User: My target is nitrogen regulatory protein P-II from Methanomicrobiales, and my binder is an antibody Fv.

Target: MKKVEAFVRVEKINDVRNAMKAMGHGSMINYDIWYRGTSREINQYNIESLYDFMPKVKVEMVVEDEHVEEIINILCESAFTGNTGDGKIFIIPVEEAIRIQTRENGDMIL

Starting design: VH: QVQLVQSGAEVKKPGSSVKVSCKASGGTINIYYAHWVRQAPGQGLEWIGRILPVGGITNYNQKFKGRATITADKSTSTAYMELSSLRSEDTAVYYCARMALKPFPLLSYWGQGTLVTVSS VL: QIQLTQSPSSLSASVGDRVTITCSASSSDSDAYWYQQKPGKAPKAWIYYTDKLASGVPSRFSGSGSGTDYTLTISSLQPEDFATYYCQQTYNSLLTFGGGTKVEIK

A model of the two together, with the target as the first chain:
Amino acid sequence: MKKVEAFVRVEKINDVRNAMKAMGHGSMINYDIWYRGTSREINQYNIESLYDFMPKVKVEMVVEDEHVEEIINILCESAFTGNTGDGKIFIIPVEEAIRIQTRENGDMIL
Amino acid sequence: QVQLVQSGAEVKKPGSSVKVSCKASGGTINIYYAHWVRQAPGQGLEWIGRILPVGGITNYNQKFKGRATITADKSTSTAYMELSSLRSEDTAVYYCARMALKPFPLLSYWGQGTLVTVSS
Amino acid sequence: QIQLTQSPSSLSASVGDRVTITCSASSSDSDAYWYQQKPGKAPKAWIYYTDKLASGVPSRFSGSGSGTDYTLTISSLQPEDFATYYCQQTYNSLLTFGGGTKVEIK
């Protein structure tokens, strides 16, 4: 199982949520963040400070390995505008997932 | 292996509508944008719009807003483009296209095209 | 929605010539994408992210870009390169194609 972390444009979060709604995968968490991109992203925005932060939405999901490619594609399709600063996706291995109520573990709790 | 198979050529009268289909075989379009692009005889490519079936998310070229309607049927992995109030200028080959997973965002899969002829 | 101005609209060149096609965008914060189309056929994906070749594209093709100006270059034109080339960008979720450049072999 993997954790999928995506940083997407604020204006694209509704498209992301709508695309994910039909997929039936586990819980999705999203919340507002301040994001400082790479040197290319900062320079292209002509920012006076190289350390300025921009608003993004962080999307987090834990999914079975076989669904990771599908989730990446949905995120890329639904969040893409073509403009610099569309965001990034990180894929993180998850050692264990545990349901608090039952203490069941593994892919079955997703 | 994904192949996009489009419906056959159509001849239409001015003022009517046409609905072109695009069915995925060997794969799905449900989690990918289905794009519609047309090409009038001797002319360039013109993007009409797109749909992401799983979210019902659409975007349209402003030129076609009000005349083009893009829909999808997830159960058959089929996208549709309907163009209303047809004129002779709408005579074109209509393509559906889909991006690949990699490289992205690049329209890597194209249907065979559907000739729509609008004549009196 | 952005506009792409592609030039020249057509050109004739000899086998072995260096050919350059340009595409000027109304915005500078997007990458360019290129497609090859032969008569009677659907377009084929050719170049992505301004300078990366799609699978199966010969190494004599290259792409570059600076600011709002993008180029497709064929270092040594071959007979099979006769085609029309289109640039494309996506900006604010809307796709735009350039007008195309028809490459003819003398």
């Amino acid at each position: 199982m993997k954790k999928v972390e995506a940083f997407v444009r604020v204006e694209k979060i509704n498209d992301v949520r709508n695309a994910m709604k039909a997929m039936g995968h586990g819980s999705m968490i999203n919340y507002d963040i301040w994001y400082r991109g790479t040197s290319r992203e900062i320079n292209q925005y002509n920012i006076e400070s190289l350390y300025d932060f921009m608003p993004k939405v962080k999307v987090e999901m834990v999914v079975e390995d076989e669904h990771v490619e599908e989730i990446i594609n949905i995120l890329c399709e639904s969040a893409f505008t073509g403009n610099t600063g569309d965001g990034k996706i990180f894929i993180i291995p998850v050692e264990e997932a545990i349901r608090i109520q039952t203490r069941e573990n593994g892919d079955m709790i997703l | 292996q994904v192949q996009l198979v489009q419906s056959g050529a159509e001849v239409k009268k001015p003022g009517s509508s046409v609905k072109v289909s695009c069915k995925a075989s060997g794969g799905t379009i449900n989690i990918y944008y289905a794009h519609w692009v047309r090409q009038a005889p001797g002319q360039g490519l013109e993007w009409i719009g797109r749909i992401l079936p799983v979210g019902g998310i659409t975007n349209y070229n402003q030129k076609f807003k009000g005349r083009a309607t893009i829909t999808a049927d997830k159960s058959t992995s089929t996208a549709y483009m309907e163009l209303s109030s047809l004129r002779s200028e709408d005579t074109a080959v209509y393509y559906c296209a889909r991006m690949a997973l990699k490289p992205f965002p690049l329209l890597s899969y194209w249907g065979q095209g559907t000739l729509v002829t609008v004549s009196s | 929605q952005i506009q792409l101005t592609q030039s020249p609209s057509s050109l004739s060149a000899s086998v072995g010539d260096r050919v350059t096609i340009t595409c000027s965008a109304s915005s500078s914060d997007s990458d360019a994408y290129w497609y090859q189309q032969k008569p009677g056929k659907a377009p084929k994906a050719w170049i992505y992210y301004t300078d990366k070749l799609a699978s199966g594209v010969p190494s004599r093709f290259s792409g570059s870009g600076s600011g709002t100006d993008y180029t497709l270059t064929i270092s040594s034109l071959q007979p099979e390169d006769f085609a029309t080339y289109y640039c494309q960008q996506t900006y604010n979720s809307l796709l735009t194609f350039g007008g195309g450049t028809k490459v003819e072999i003398k």

Where is the site?

Model: It spans helical target residues, mainly within K12 to M23 and E70 to S78, and the loop from F80 to T84. The heavy chain mostly covers the helices, and the light chain the loop. Numbering is sequential along each chain, not by an antibody scheme. Every structure and outcome here is predicted, and none is measured.

User: For the first trial, should light D31N be avoided?

Model: Not necessarily; it's predicted to be neutral. Light D31, in CDR-L1, forms a salt bridge with target R40, while the uncharged asparagine finds no lasting partner. That bridge seems to add little. The start remains the working design.

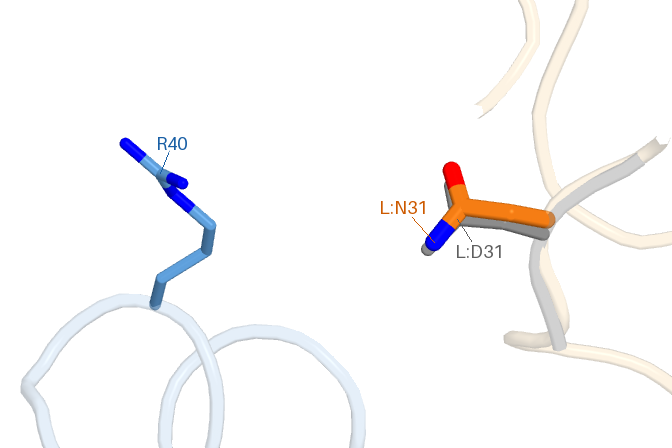
Light D31N beside target R40, with the old side chain gray, the new one orange and the target blue. The close-ups each come from a single predicted structure, whose polar contacts are dashed; a bond that most other predictions lack is treated as absent in the text.

User: What's the binding verdict on heavy Y33L?

Model: Unfavorable: weaker predicted binding. Heavy Y33, in CDR-H1, rests against target E77 and hydrogen-bonds to it through the backbone. The leucine variant has no reliable modelled placement, so I can only infer that a purely hydrophobic side chain suits this acidic neighbor poorly. The swap is dropped.

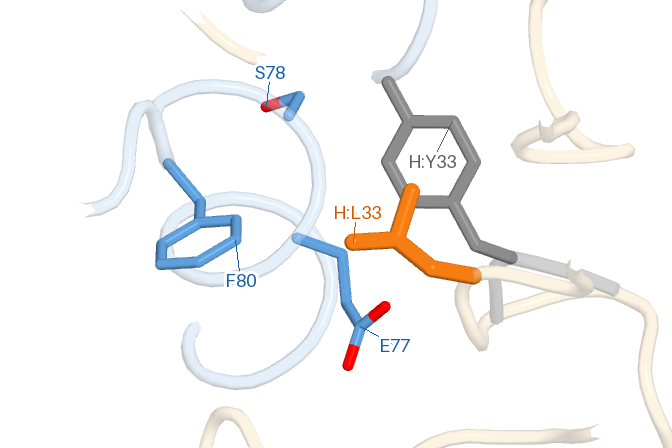
Heavy Y33L with target E77, S78 and F80.

User: Is binding preserved, improved, or reduced following heavy F104V/light T90S?

Model: Sharply reduced, in the prediction. Heavy F104, in CDR-H3, lies against target C76, E77 and F80, and light T90, in CDR-L3, meets target F80 and G82. Shrinking both may strip away the packing around target F80, but the new contacts are uncertain and neither swap can be blamed alone. Neither is kept.

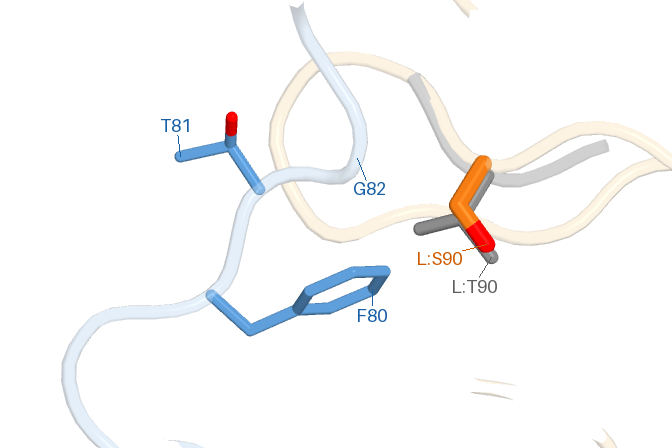
Light T90S with target F80, T81 and G82.

User: Verdict on heavy Y33R?

Model: Predicted to be strongly detrimental, so tyrosine stays. Arginine might seem a natural partner for target E77, yet the tyrosine's contacts give way to no dependable arrangement. Perhaps the long side chain fits badly, or adds unwelcome positive charge near heavy R50.

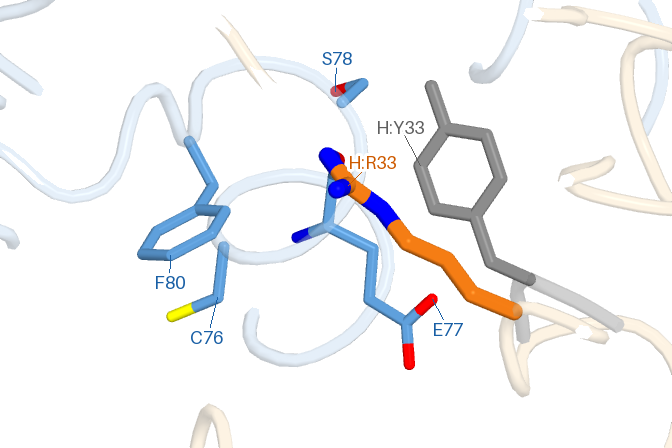
Heavy Y33R with target C76, E77, S78 and F80.

User: Can I order heavy Y33S without worrying about losing binding?

Model: Going by the prediction, yes; binding should improve. Serine keeps the backbone hydrogen bond to target E77 and adds one from its hydroxyl. Heavy R50 gains a salt bridge and a hydrogen bond with that glutamate, and heavy I57 reaches target S78, although heavy V54 leaves target A19 and light D29 loses a backbone bond to target T84. A small polar residue may accommodate the glutamate better than tyrosine, leucine or arginine does. This becomes the working design.

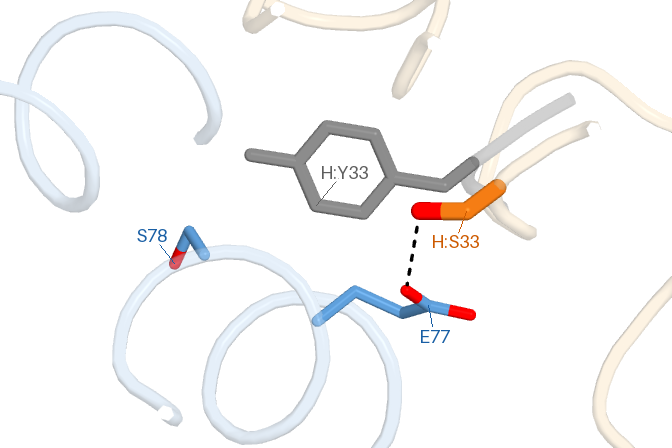
Heavy Y33S with target E77 and S78.

User: Does heavy I31H represent an improvement in binding?

Model: No; predicted binding is neither better nor worse. In CDR-H1, histidine keeps isoleucine's contacts with target E70, N73 and I74, including the backbone hydrogen bond, and loses only target M23. This partly polar patch appears to accept either residue. Isoleucine stays.

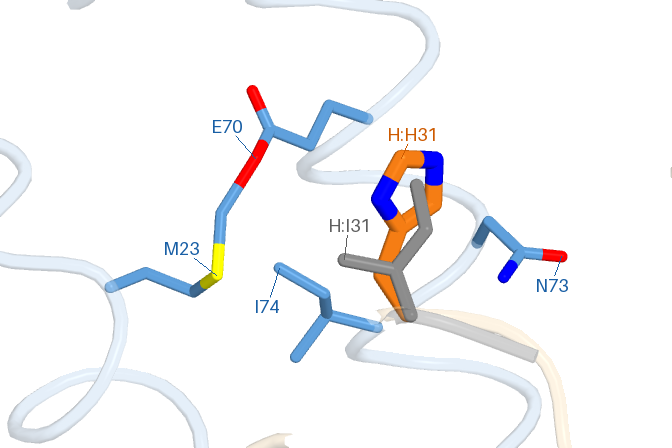
Heavy I31H with target M23, E70, N73 and I74.

User: Should light S93L be avoided?

Model: Yes, predicted binding drops. Light S93, in CDR-L3, hydrogen-bonds to target K12 and pairs backbone to backbone with target T81. Leucine gives up both to lean on target F80, apparently a poor exchange, and is not adopted.

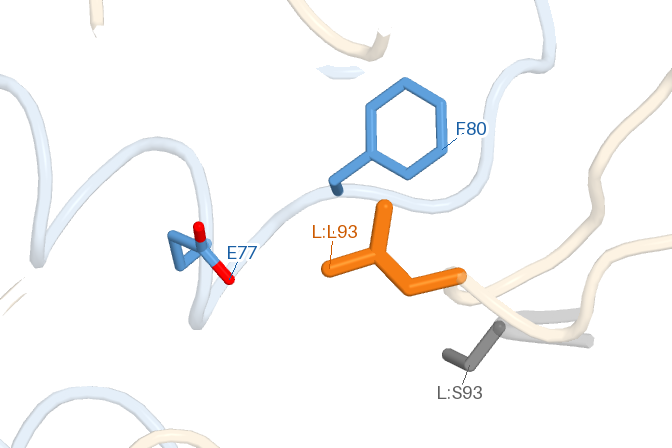
Light S93L with target E77 and F80, the old binder overlaid on the new pose.

User: What's the binding verdict on heavy G55V/L101R/F104Y?

Model: Unfavorable: binding is computed to weaken. In CDR-H2, valine presses on target N18 and A19, which glycine only grazes. In CDR-H3, arginine keeps leucine's contacts with target E69 and N73, adding target I72 and a salt bridge to that glutamate, while tyrosine covers the same residues as phenylalanine. Elsewhere, hydrogen bonds are both gained and lost. These seemingly richer contacts don't explain the decline, and all three swaps are set aside.

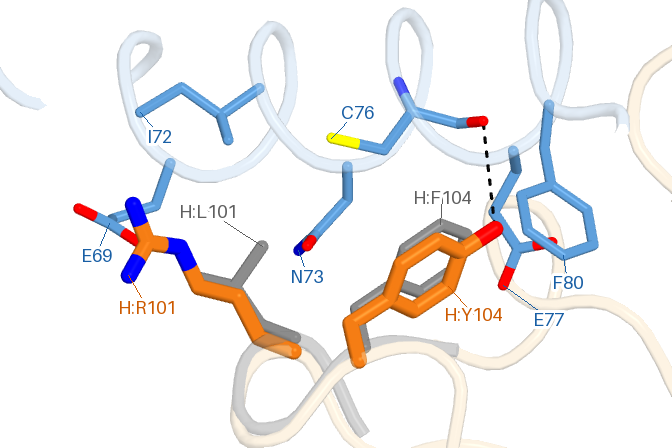
Heavy L101R/F104Y with target E69, I72, N73, C76, E77 and F80.

User: Is binding preserved, improved, or reduced following light S93D?

Model: Preserved, as modelled. Aspartate turns serine's hydrogen bond with target K12 into a salt bridge and, unlike leucine, retains the backbone pairing with target T81. Keeping these polar links may matter more than adding charge. The working design keeps serine.

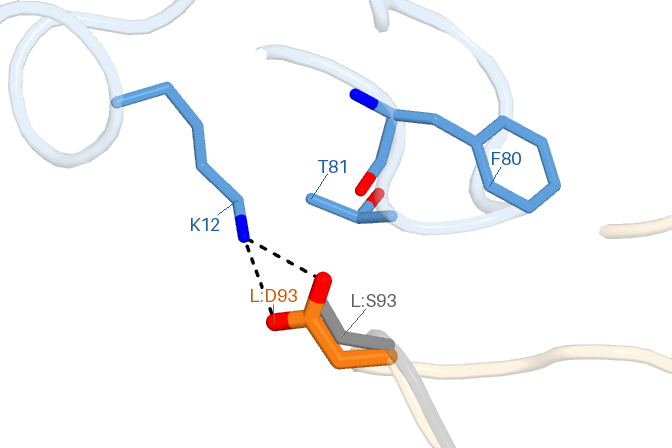
Light S93D with target K12, F80 and T81.

User: Verdict on light D31T/Y91L?

Model: Neutral for predicted binding. Threonine forfeits the salt bridge to target R40, while leucine, in CDR-L3, sits against target N83 as tyrosine does. Light D29 gains hydrogen bonds to target N83 and T84. The bridge again looks dispensable, though those gains could mask a cost. Neither swap is carried forward.

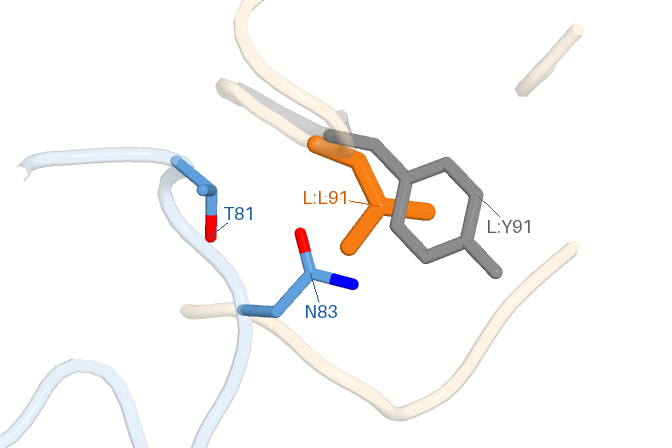
Light Y91L with target T81 and N83.

User: Can I order heavy R50K/F104Y with light S93F without worrying about losing binding?

Model: No, binding is expected to fall steeply. In the working design, heavy R50, in CDR-H2, holds target E77, heavy F104 covers target C76, E77 and F80, and light S93 bonds to target K12 and T81. The variant cannot be placed with confidence. Phenylalanine may repeat leucine's trouble at light 93, but this trial isolates no swap, and none is kept.

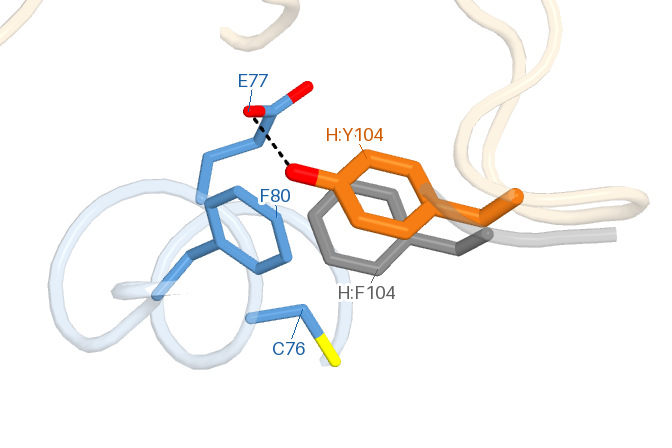
Heavy F104Y with target C76, E77 and F80.

User: Does heavy I31F/V54G represent an improvement?

Model: No, a predicted regression. Phenylalanine still touches target M23 and E70 but loses isoleucine's packing against target N73 and I74. Glycine, in CDR-H2, hardly reaches target M23, where valine rests. Despite some new contacts elsewhere, heavy R50 and L52 both let go of target E77, suggesting that the pair unsettles the surrounding interface. The working design is unchanged.

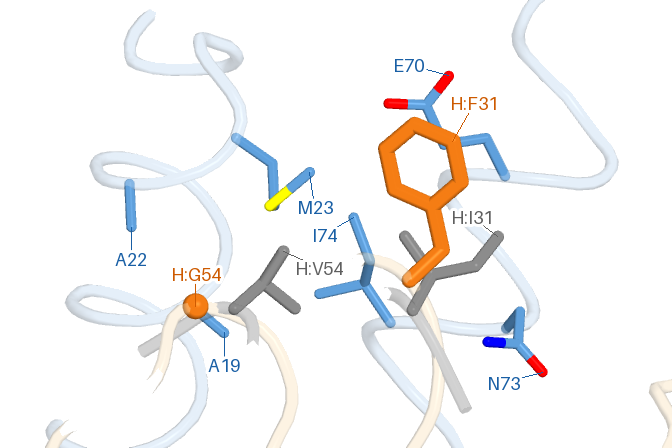
Heavy I31F/V54G with target A19, A22, M23, E70, N73 and I74.

User: Should heavy L101P/light Y91S be avoided?

Model: No, it boosts predicted binding. Proline largely withdraws from leucine's contacts with target E69 and N73, while serine replaces tyrosine's packing against target N83 with a hydrogen bond. Heavy Y32, light D29 and light S93 gain hydrogen bonds to target N73, T84 and F80, respectively, as heavy I31 loses its bond to target N73 and light N92 loses one to target N83. Proline may stiffen CDR-H3, and serine may better suit the polar target loop, but their effects can't be separated. Both join the working design.

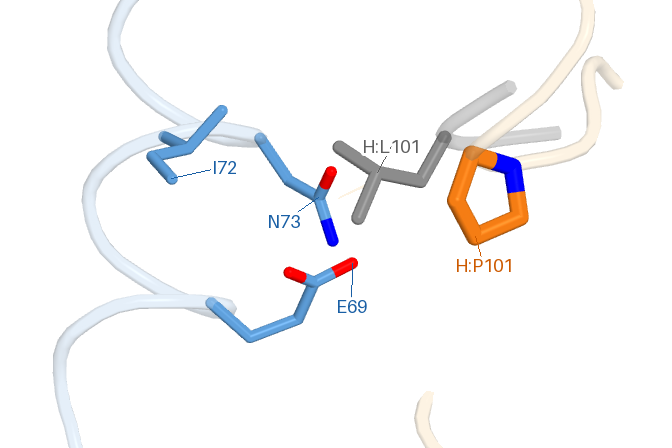
Heavy L101P with target E69, I72 and N73.

User: What's the binding verdict on heavy L52I?

Model: Unfavorable: modelled binding is weaker. Either side chain at this CDR-H2 position contacts target E77 and S78, but with isoleucine, heavy I57 loses touch with target S78. Branching closer to the backbone may nudge that neighbor away. Leucine stays.

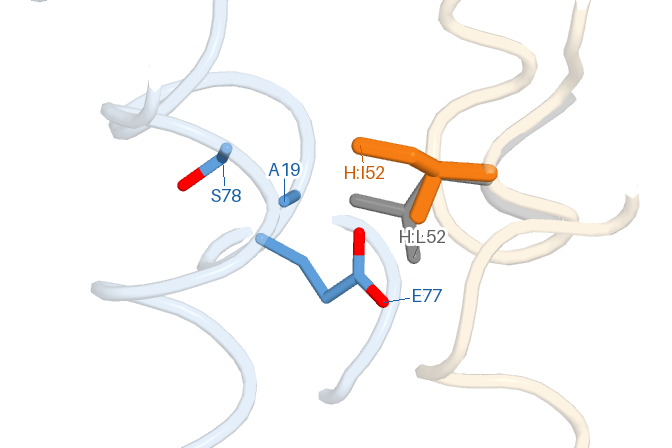
Heavy L52I with target A19, E77 and S78.

User: Is binding preserved, improved, or reduced following heavy V54I/M99S with light T90I?

Model: Improved, by prediction. Heavy I54 extends valine's reach from target A19 and M23 to A22 and I74 as well. In CDR-H3, heavy S99 hydrogen-bonds to target E77, which methionine only brushes. Light I90 keeps threonine's contacts with target F80 and G82, and light S30 gains a hydrogen bond to target N83, while heavy I31 loses packing against target M23 and N73. Fuller hydrophobic coverage and another hydroxyl for the glutamate plausibly help, though no swap earns the credit alone. All three are kept.

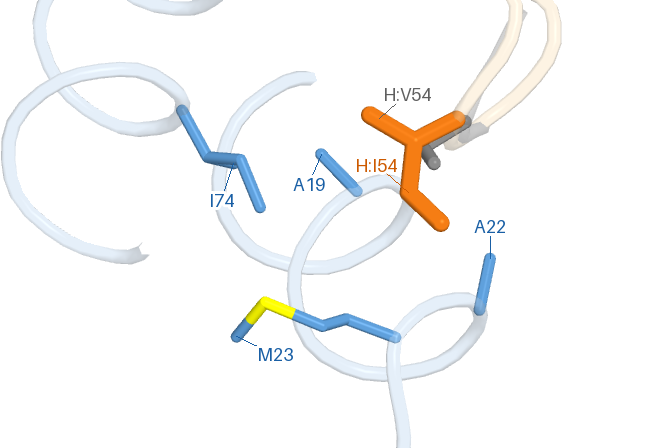
Heavy V54I with target A19, A22, M23 and I74.

User: Which design ranks best overall?

Model: The one carrying heavy Y33S/V54I/M99S/L101P and light T90I/Y91S. It is predicted to bind far better than the start, and its interface is modelled with confidence.

Final design: VH: QVQLVQSGAEVKKPGSSVKVSCKASGGTINIYSAHWVRQAPGQGLEWIGRILPIGGITNYNQKFKGRATITADKSTSTAYMELSSLRSEDTAVYYCARSAPKPFPLLSYWGQGTLVTVSS VL: QIQLTQSPSSLSASVGDRVTITCSASSSDSDAYWYQQKPGKAPKAWIYYTDKLASGVPSRFSGSGSGTDYTLTISSLQPEDFATYYCQQISNSLLTFGGGTKVEIK

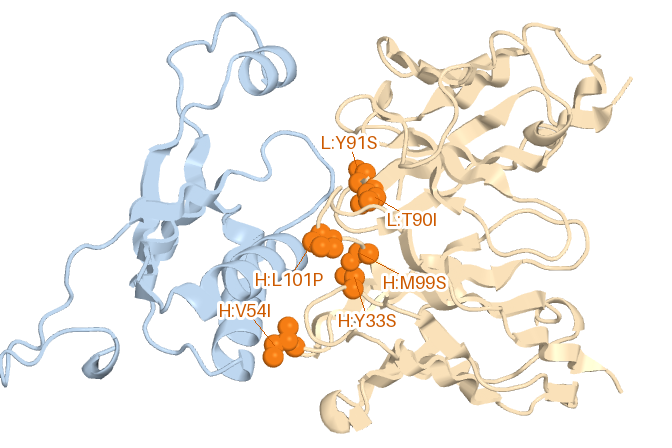
The whole final complex, with the target pale blue, the binder pale orange and side chains that differ from the start as orange spheres.

User: What does this target want from a binder?

Model: The predictions favor small hydrogen-bonding side chains around target E77: serine at heavy 33, the only gain traced to a single swap, and serine at heavy 99, with heavy R50 bonding to the glutamate's backbone.

They favor hydrophobic packing on either side. Heavy I54 covers the target patch of A19, A22, M23 and I74, heavy L52 and I57 meet target S78, and heavy F104, heavy P105 and light I90 surround target F80. Along the target loop from T81 to T84, they favor hydrogen bonds from light D29, S30, S91, N92 and S93. There is latitude at light 31, and room for histidine at heavy 31 or aspartate at light 93.

They disfavor leucine or arginine at heavy 33, isoleucine at heavy 52 and leucine at light 93. Shrinking heavy 54, heavy 104 or light 90 also looks risky, though that evidence comes only from combined swaps. An extra salt bridge is no guarantee of better predicted binding, and close fit appears to count for more.